User: The target is the Halobacterial output domain-containing protein from Natrinema salaciae.

Target sequence: MAPIEGAQSRSATVVWERDITMPSRQAVYEPETDGTPVTAIVRVLKDATPTDSATLPPLFDSIDPEAVNALYSDDDRTEYPRLTFTHDRFLVTIDRTRRITVREIR

Starting minibinder: DEEDEPVIIIEKVDKDGNSLEIEFTKKGNVYIYYRSADGEELEAYYKADEGGYSLLLLSLKVIVEEIEKNIEYFKKLLQ

Modelled complex:
């Protein structure tokens, strides 16, 4: 992969951190309970979605669930990547300790 | 005409504190952002959609596994 210079900085993390008062839900991935990281993400998304709201679209519309599980399922890792993606109205973050945060995007 | 926004951001830090962040956008562009432990920064822009190429099609797992190699590449550029 050859880098190409000239692009402006476009870090979405900076843009998405403007409104910290937005509602959020948070949980740690628990292998024994959740089975897979994707299951944990779905659990947190469900907790963040009002019961009378429309059903969220499938996660695979936004990100490859198999890739997410591959990144975070190995309990032997000492370093996990930080992953942030958008799904419907939500910003989903899985941090380096496998803590999942879901925040609604304004 | 439509604003291009990141939709997936993945970041890993190596054992020395050097980091690589990769952003995939709505329009299929890829931004790569390197920061050394000493605070030096490099960035690159990569149009992944031309000719059918896409880092998302290669799997995020493959990208993360290559992150130390990509970090080493940027370290070499700063020498």
């Amino acid at each position: 992969m050859a880098p190409i210079e000239g692009a402006q900085s476009r870090s979405a993390t900076v843009v998405w951190e403007r409104d910290i008062t937005m509602p959020s839900r948070q949980a740690v991935y628990e292998p024994e309970t959740d089975g897979t990281p994707v299951t944990a993400i779905v659990r947190v998304l469900k907790d963040a979605t009002p019961t009378d709201s429309a059903t969220l679209p499938p996660l695979f519309d936004s990100i490859d669930p198999e890739a997410v599980n591959a990144l975070y399922s190995d309990d032997d890792r000492t370093e996990y990547p930080r992953l942030t993606f958008t799904h419907d109205r939500f910003l989903v973050t899985i941090d380096r300790t496998r803590r999942i945060t879901v925040r609604e995007i304004r | 005409d439509e604003e291009d926004e990141p939709v997936i951001i993945i970041e890993k830090v190596d054992k020395d504190g050097n980091s690589l962040e990769i952003e995939f956008t709505k329009k299929g562009n890829v931004y790569i952002y390197y920061r050394s432990a000493d605070g030096e920064e490099l960035e690159a822009y990569y149009k992944a959609d031309e000719g059918g190429y896409s880092l998302l099609l290669l799997s995020l797992k493959v990208i993360v596994e290559e992150i130390e190699k990509n970090i080493e590449y940027f370290k070499k550029l700063l020498q």

None of these binders has been made or tested; all structures and binding effects are predictions.

What do the binder mutations p.Ile10Leu, p.Glu43Arg and p.Tyr45Phe do?

Reply: Predicted affinity is about unchanged, so the start remains the running best. On the binder's first strand, Leu10 keeps isoleucine's contacts with target Pro81 and Leu83 but loses Leu71. Binder positions 43 and 45 give up only glancing contacts, and binder Lys12 loses its salt bridge to target Glu79.

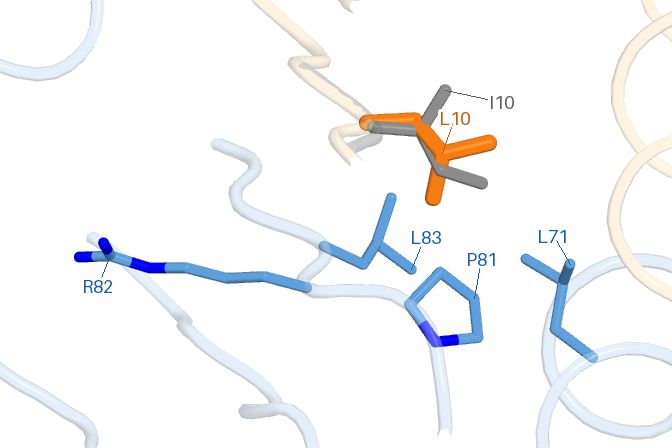
The p.Ile10Leu mutation near target Leu71, Pro81 and Leu83, with the old side chain gray, the new one orange and target residues blue. Here and below, any dashes link polar atoms that lie close in one sampled model; a bond that most other predictions lack is treated as absent in the text.

User: What about p.Glu11Phe, p.Val13Ile and p.Lys61His?

Reply: Predicted affinity falls sharply, and no reliable bound arrangement emerges. Binder Glu11 normally holds target Arg82 through a backbone hydrogen bond and a salt bridge. Phenylalanine cannot supply that charge, a plausible cause, though the other mutations may contribute.

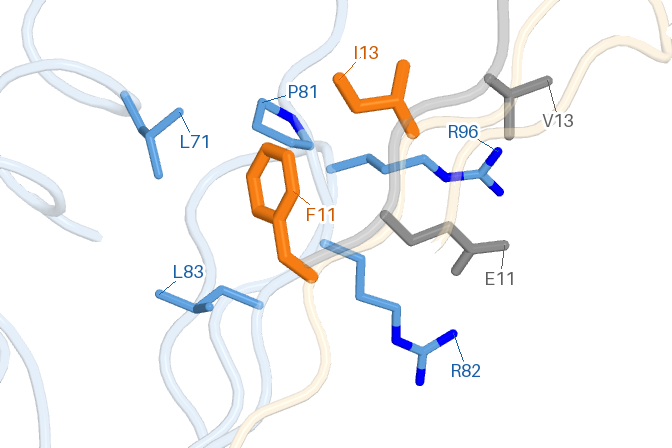
Mutations p.Glu11Phe and p.Val13Ile with target Arg82 and Arg96.

User: And p.Lys12Gln, p.Glu23Val and p.Tyr31Arg?

Reply: This design comes out ahead in the prediction and becomes the running best. Binder Lys12 pairs with target Glu79 but lies near the target's positive Arg77; neutral Gln12 rests against target Pro81 instead. Relieving repulsion may help, but the binder also repositions, and the other two mutations could act indirectly.

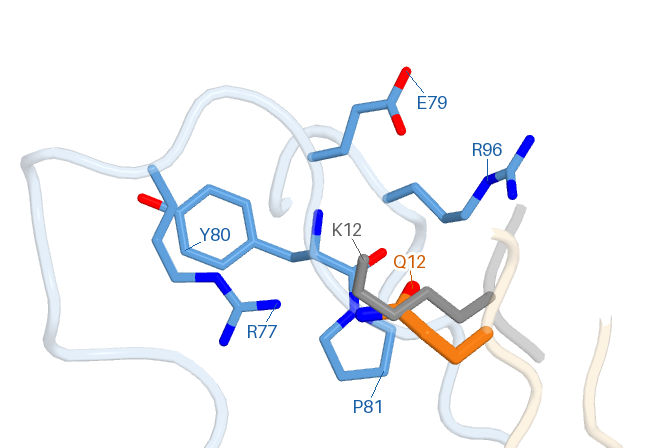
Mutation p.Lys12Gln with target Arg77, Glu79 and Pro81.

User: How do p.Arg31Ser, p.Leu60Ile and p.Val64Ile fare?

Reply: Predicted affinity holds roughly level, and they are not kept. On the binder's second helix, position 60 still only grazes target Ala67 and Leu71, while Ile64 meets that leucine more lightly than valine does.

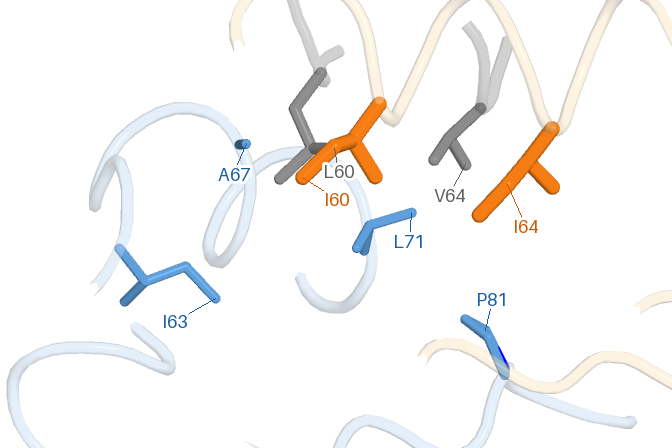
Mutations p.Val64Ile and p.Leu60Ile with target Ala67 and Leu71.

User: What happens with p.Gln12Leu, p.Arg31Asn and p.Tyr33Pro?

Reply: The design is predicted to bind more weakly and is dropped. Binder Leu12 still meets target Pro81, and binder positions 31 and 33 stay out of contact. Proline may disturb the third strand, since it lacks a backbone hydrogen bond donor.

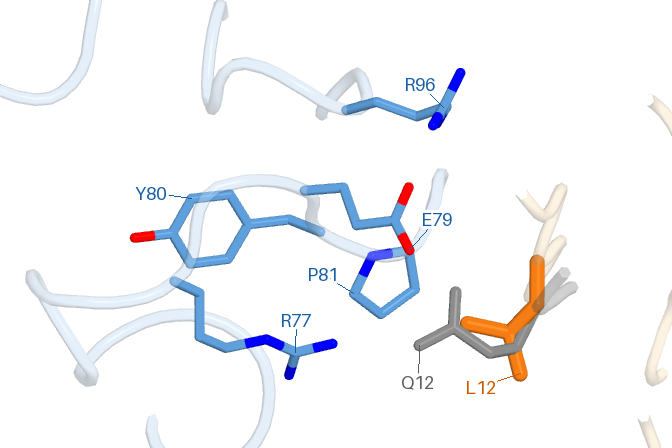
Mutation p.Gln12Leu with target Arg77, Glu79 and Pro81.

User: What of p.Asp4Leu, p.Ile9Val and p.Glu21Pro?

Reply: Predicted affinity decreases greatly, so the running best stands. Binder position 9 keeps its backbone bond to target Thr84 but trades target Ala12 for Val14 and Trp16. The binder settles differently, bringing its Pro21 against target Ala12 and Val14. These new contacts do not explain the loss; another proline within a strand might.

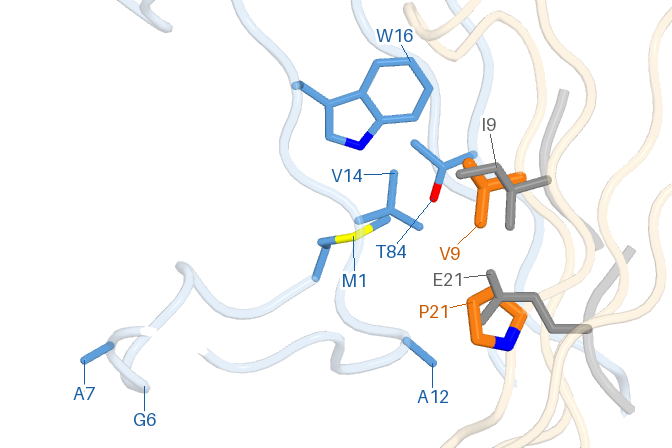
Mutations p.Ile9Val and p.Glu21Pro with target Ala12, Val14, Trp16 and Thr84.

User: And p.Val23Glu, p.Leu60Phe and p.Lys61Arg?

Reply: Predicted affinity rises, making this the running best. Where binder Leu60 only skims the surface, the larger Phe60 lies against target Ile63, Asp64, Ala67 and Leu83. Binder Arg61 replaces lysine's contact with target Ala70 by salt bridges to target Asp64 and Glu66. Both seem suited to a hydrophobic patch with an acidic rim, though neither is tried alone. The binder's restored Glu23 brushes target Ser9 and Ala12.

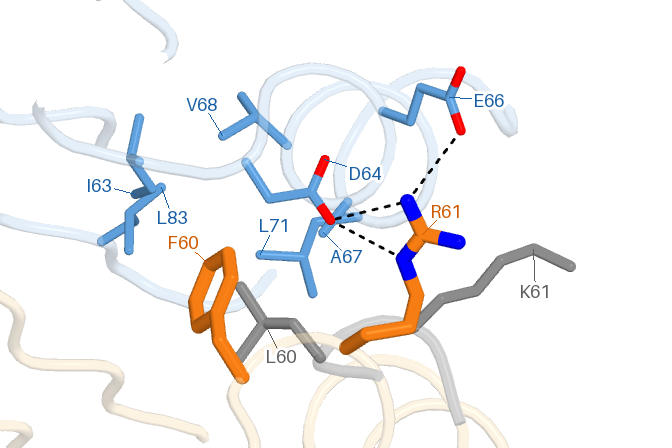
Mutations p.Leu60Phe and p.Lys61Arg with target Ile63, Asp64, Glu66, Ala67 and Leu83.

User: What do p.Glu5Pro, p.Ile10Arg and p.Val64Leu do?

Reply: They come out far behind in the prediction and are discarded, with no dependable complex to inspect. In the running best, binder Ile10 sits near target Pro81 and Leu83, and binder Val64 against target Ala67 and Leu71. A charged arginine probably suits these nonpolar surroundings poorly.

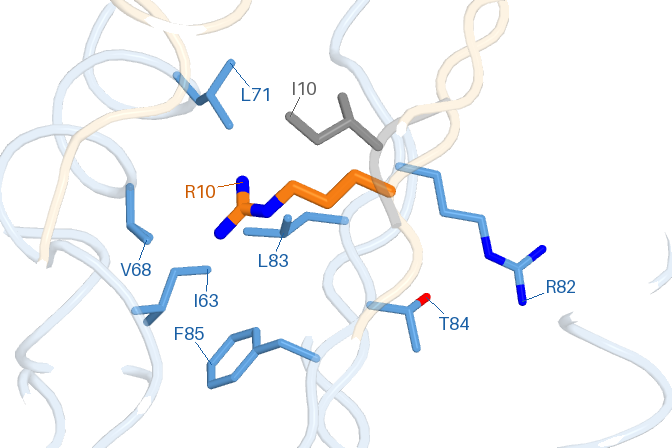
Mutation p.Ile10Arg, overlaid on the earlier design's pose, with target Ile63, Leu71 and Leu83.

User: How about p.Asp14Leu, p.Arg31Asn and p.Val64Met?

Reply: Predicted affinity falls steeply, and none is kept. Binder Met64 loses valine's contacts with target Ala67 and Leu71, while binder Asn31 lacks the hydrogen bond that arginine now makes to target Gln8. The binder moves, and its Phe60 leaves target Ile63 and Ala67. Methionine may be too long here.

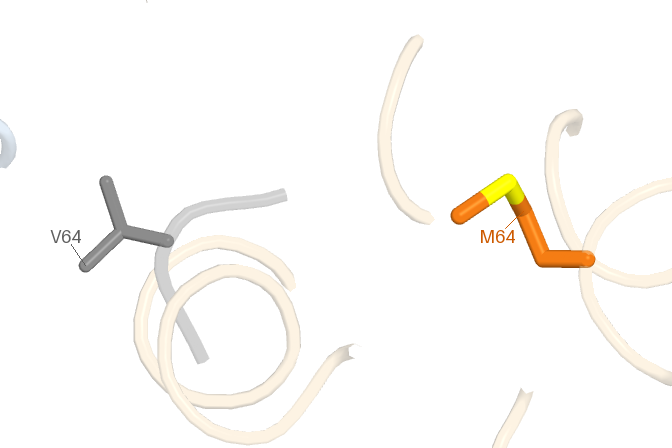
Mutation p.Val64Met, with the old binder overlaid on the new pose and no target residue near enough to draw.

User: And p.Val7Leu, p.Glu41Asp and p.Glu43Leu?

Reply: This design is predicted to bind much more weakly and is set aside. Binder position 7 retains its backbone bond to target Thr86. Binder Asp41, perhaps too short, loses glutamate's salt bridge to target Arg10, and binder Phe60 and Val64 also lose some packing.

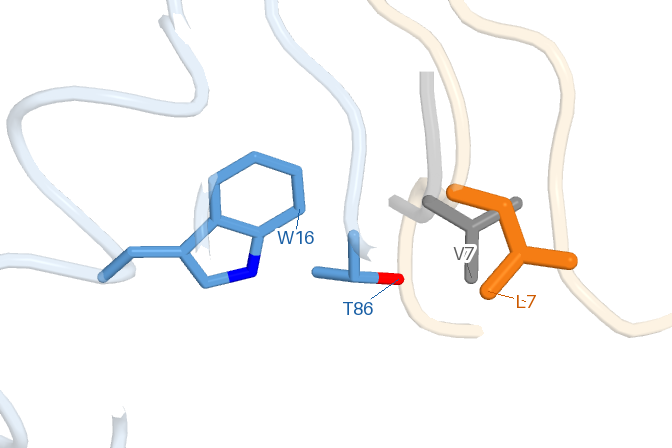
Mutation p.Val7Leu with target Trp16 and Thr86.

User: What follows from p.Ile8Val, p.Asp14Ser and p.Glu21Ile?

Reply: A large decrease in predicted affinity, leaving the running best in place. Binder Val8 keeps isoleucine's contacts with target Ile63 and Phe85, and the other two positions have little contact to lose. The binder shifts and its Glu41 parts from target Arg10, but the responsible mutation is unclear.

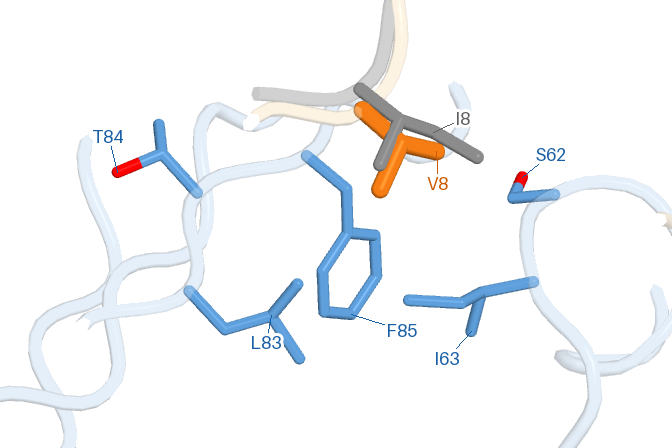
Mutation p.Ile8Val with target Ile63 and Phe85.

User: What about p.Ile8Met, p.Phe60Val and p.Arg61Val?

Reply: Predicted affinity falls a long way, so they are dropped. Of the ring's contacts, binder Val60 retains only target Ala67, and binder Val61 cannot form salt bridges to target Asp64 and Glu66. These losses probably outweigh binder Met8's added reach to target Leu83.

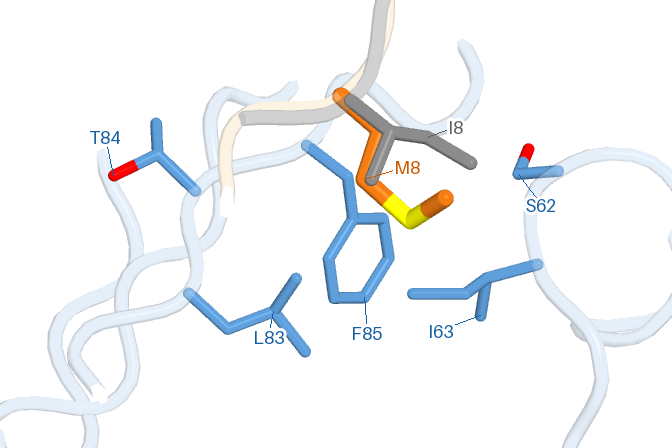
Mutation p.Ile8Met with target Ile63, Leu83 and Phe85.

User: How do p.Pro6Ala, p.Val7Ser and p.Glu23Lys fare?

Reply: They come out behind in the prediction and are not adopted. Binder Ala6 loses proline's contacts with target Ala12 and Trp16, possibly because it offers less nonpolar surface. Binder Ser7 preserves the backbone bond to target Thr86, and binder Lys23 remains peripheral. The salt bridge to target Arg10 also disappears.

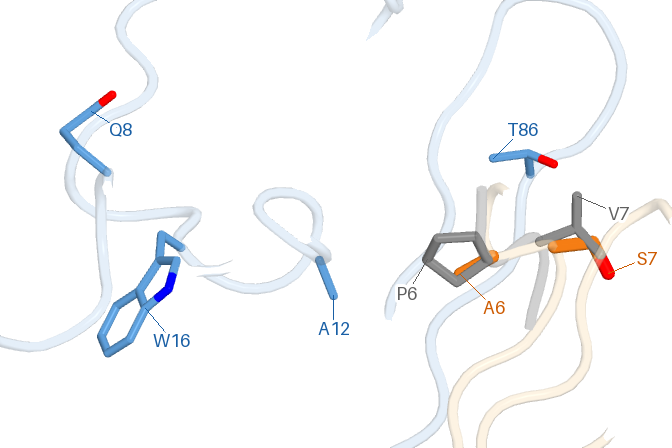
Mutations p.Val7Ser and p.Pro6Ala with target Ala12, Trp16 and Thr86.

User: And p.Val13Arg, p.Arg31Asn and p.Val64Met?

Reply: Predicted affinity decreases sharply; the running best stays. Binder Arg13 presses a positive charge against target Arg96, which valine only brushes, so repulsion is plausible. Binder Met64 keeps target Leu71 but loses Ala67, and the bond to target Gln8 goes. The same mutations at 31 and 64 appear in an earlier large loss, so Arg13 need not be the cause.

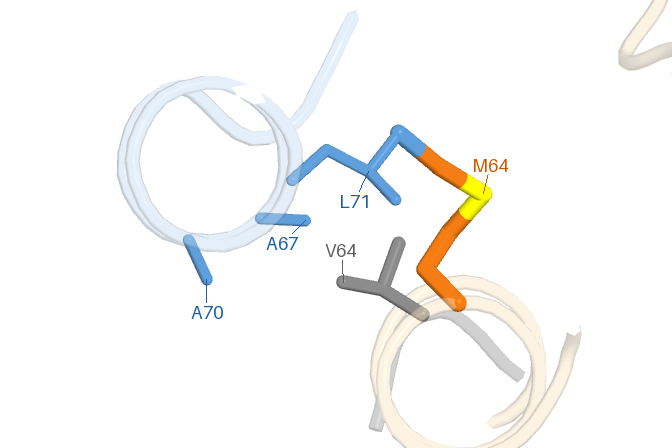
Mutation p.Val64Met with target Ala67, Ala70 and Leu71.

User: What happens with p.Tyr34Phe, p.Tyr53Arg and p.Glu66Asn?

Reply: The design is predicted to bind more tightly and becomes the running best. None of these binder positions makes lasting contact before or after, so the effect appears indirect. Binder Ile10 gains contact with target Leu71 and Pro81, and binder Ile67 with target Leu71, while binder Ile8 leaves target Phe85 and binder Gln12 leaves target Pro81.

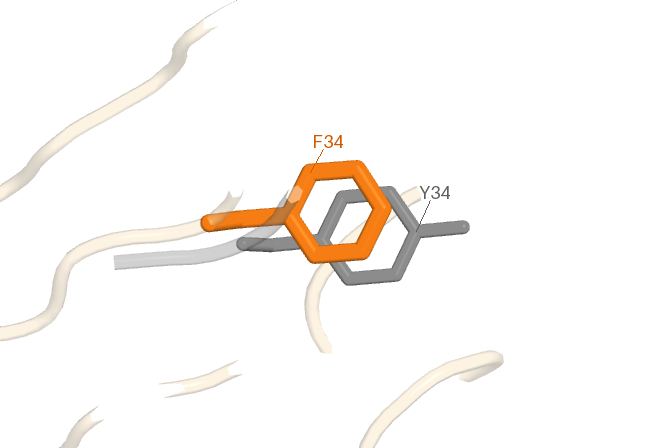
Mutation p.Tyr34Phe, with no target residue near enough to draw.

User: What of p.Glu40Lys, p.Glu41Arg and p.Ile67Leu?

Reply: Predicted affinity falls, and they are left out. Binder Ile67, in a loop, sits against target Leu71 and Pro81, whereas the differently branched leucine only skims them. The two charge reversals make little contact but could also matter.

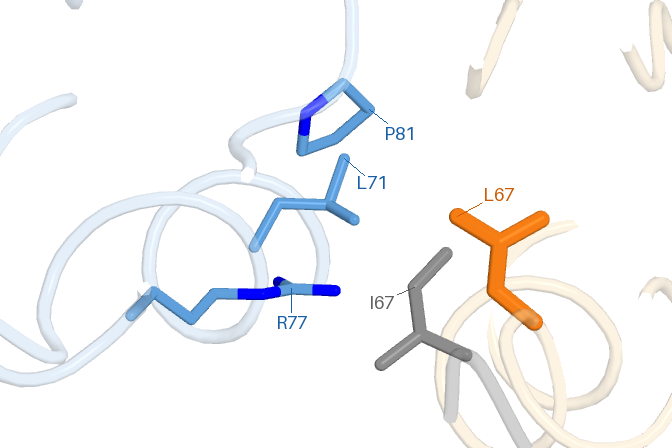
Mutation p.Ile67Leu with target Leu71, Arg77 and Pro81.

User: And p.Glu41Arg and p.Ile67Leu with p.Leu57Lys?

Reply: This also comes out behind in the prediction and is dropped. Binder Leu67 keeps target Pro81 but loses Leu71, and the repositioned binder loses the salt bridge from its Glu68 to target Arg77. Both designs share binder Arg41 and Leu67, so their effects cannot be separated.

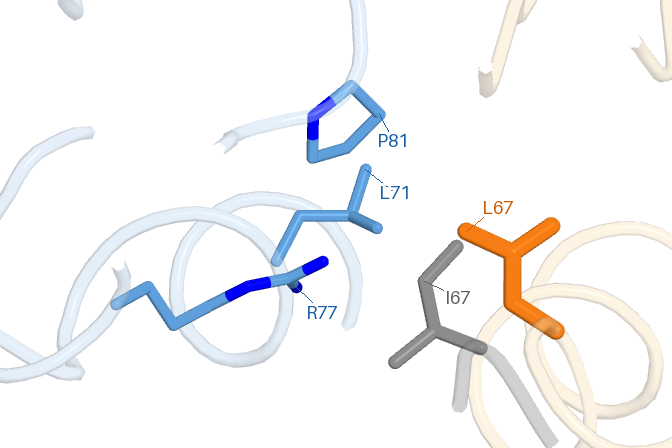
Mutation p.Ile67Leu beside target Leu71, Arg77 and Pro81.

User: How about p.Glu3Tyr, p.Ile8Val and p.Val13Leu?

Reply: Predicted affinity hardly moves, and the running best is retained. Binder Val8 keeps target Ile63 and adds Phe85, while binder Leu13 loosens contact with target Arg96. Valine thus seems tolerable at position 8, hinting that the earlier loss with it involves its companion mutations.

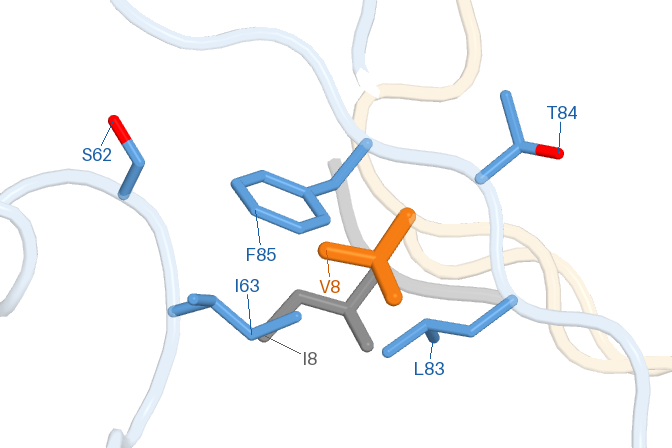
Mutation p.Ile8Val beside target Ile63, Leu83 and Phe85.

User: Which design is best overall?

Reply: The one carrying p.Lys12Gln, p.Tyr31Arg, p.Tyr34Phe, p.Tyr53Arg, p.Leu60Phe, p.Lys61Arg and p.Glu66Asn. It is predicted to bind far more tightly than the start, with a confidently modelled interface.

Final sequence: DEEDEPVIIIEQVDKDGNSLEIEFTKKGNVRIYFRSADGEELEAYYKADEGGRSLLLLSFRVIVENIEKNIEYFKKLLQ

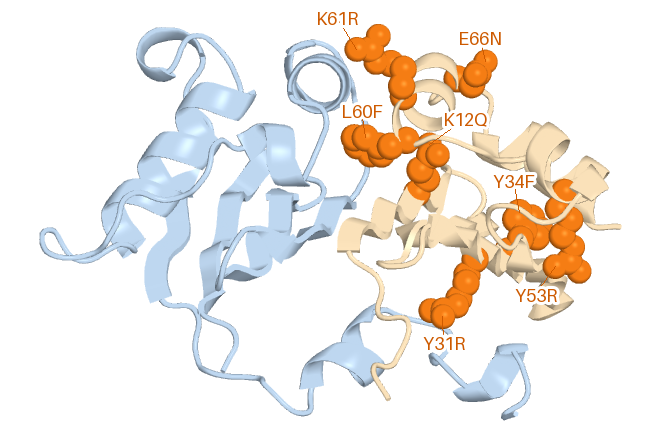
The final complex, with the target pale blue, the binder pale orange and side chains that differ from the start as orange spheres.

User: What does this target want from a binder?

Reply: The predictions favor a strand that pairs with the target's own, with binder positions 7, 9 and 11 making backbone bonds to target Thr86, Thr84 and Arg82. Nonpolar side chains accompany it: binder Pro6 and Ile9 against target Trp16, binder Ile8 against target Ile63, and binder Ile10 against target Leu71 and Pro81.

Alongside, they favor an aromatic ring at binder position 60 over target Ile63, Ala67 and Leu83, with compact, branched binder Val64 and Ile67 around target Leu71. Complementary charges line the edge: binder Arg61 with target Asp64 and Glu66, binder Glu11 with target Arg82, and binder Glu68 with target Arg77.

They disfavor binder designs with prolines within strands, arginine at 10, methionine at 64, valines at 60 and 61, or positive charge beside target Arg77 or Arg96. Because the mutations always come in groups, each preference remains an inference.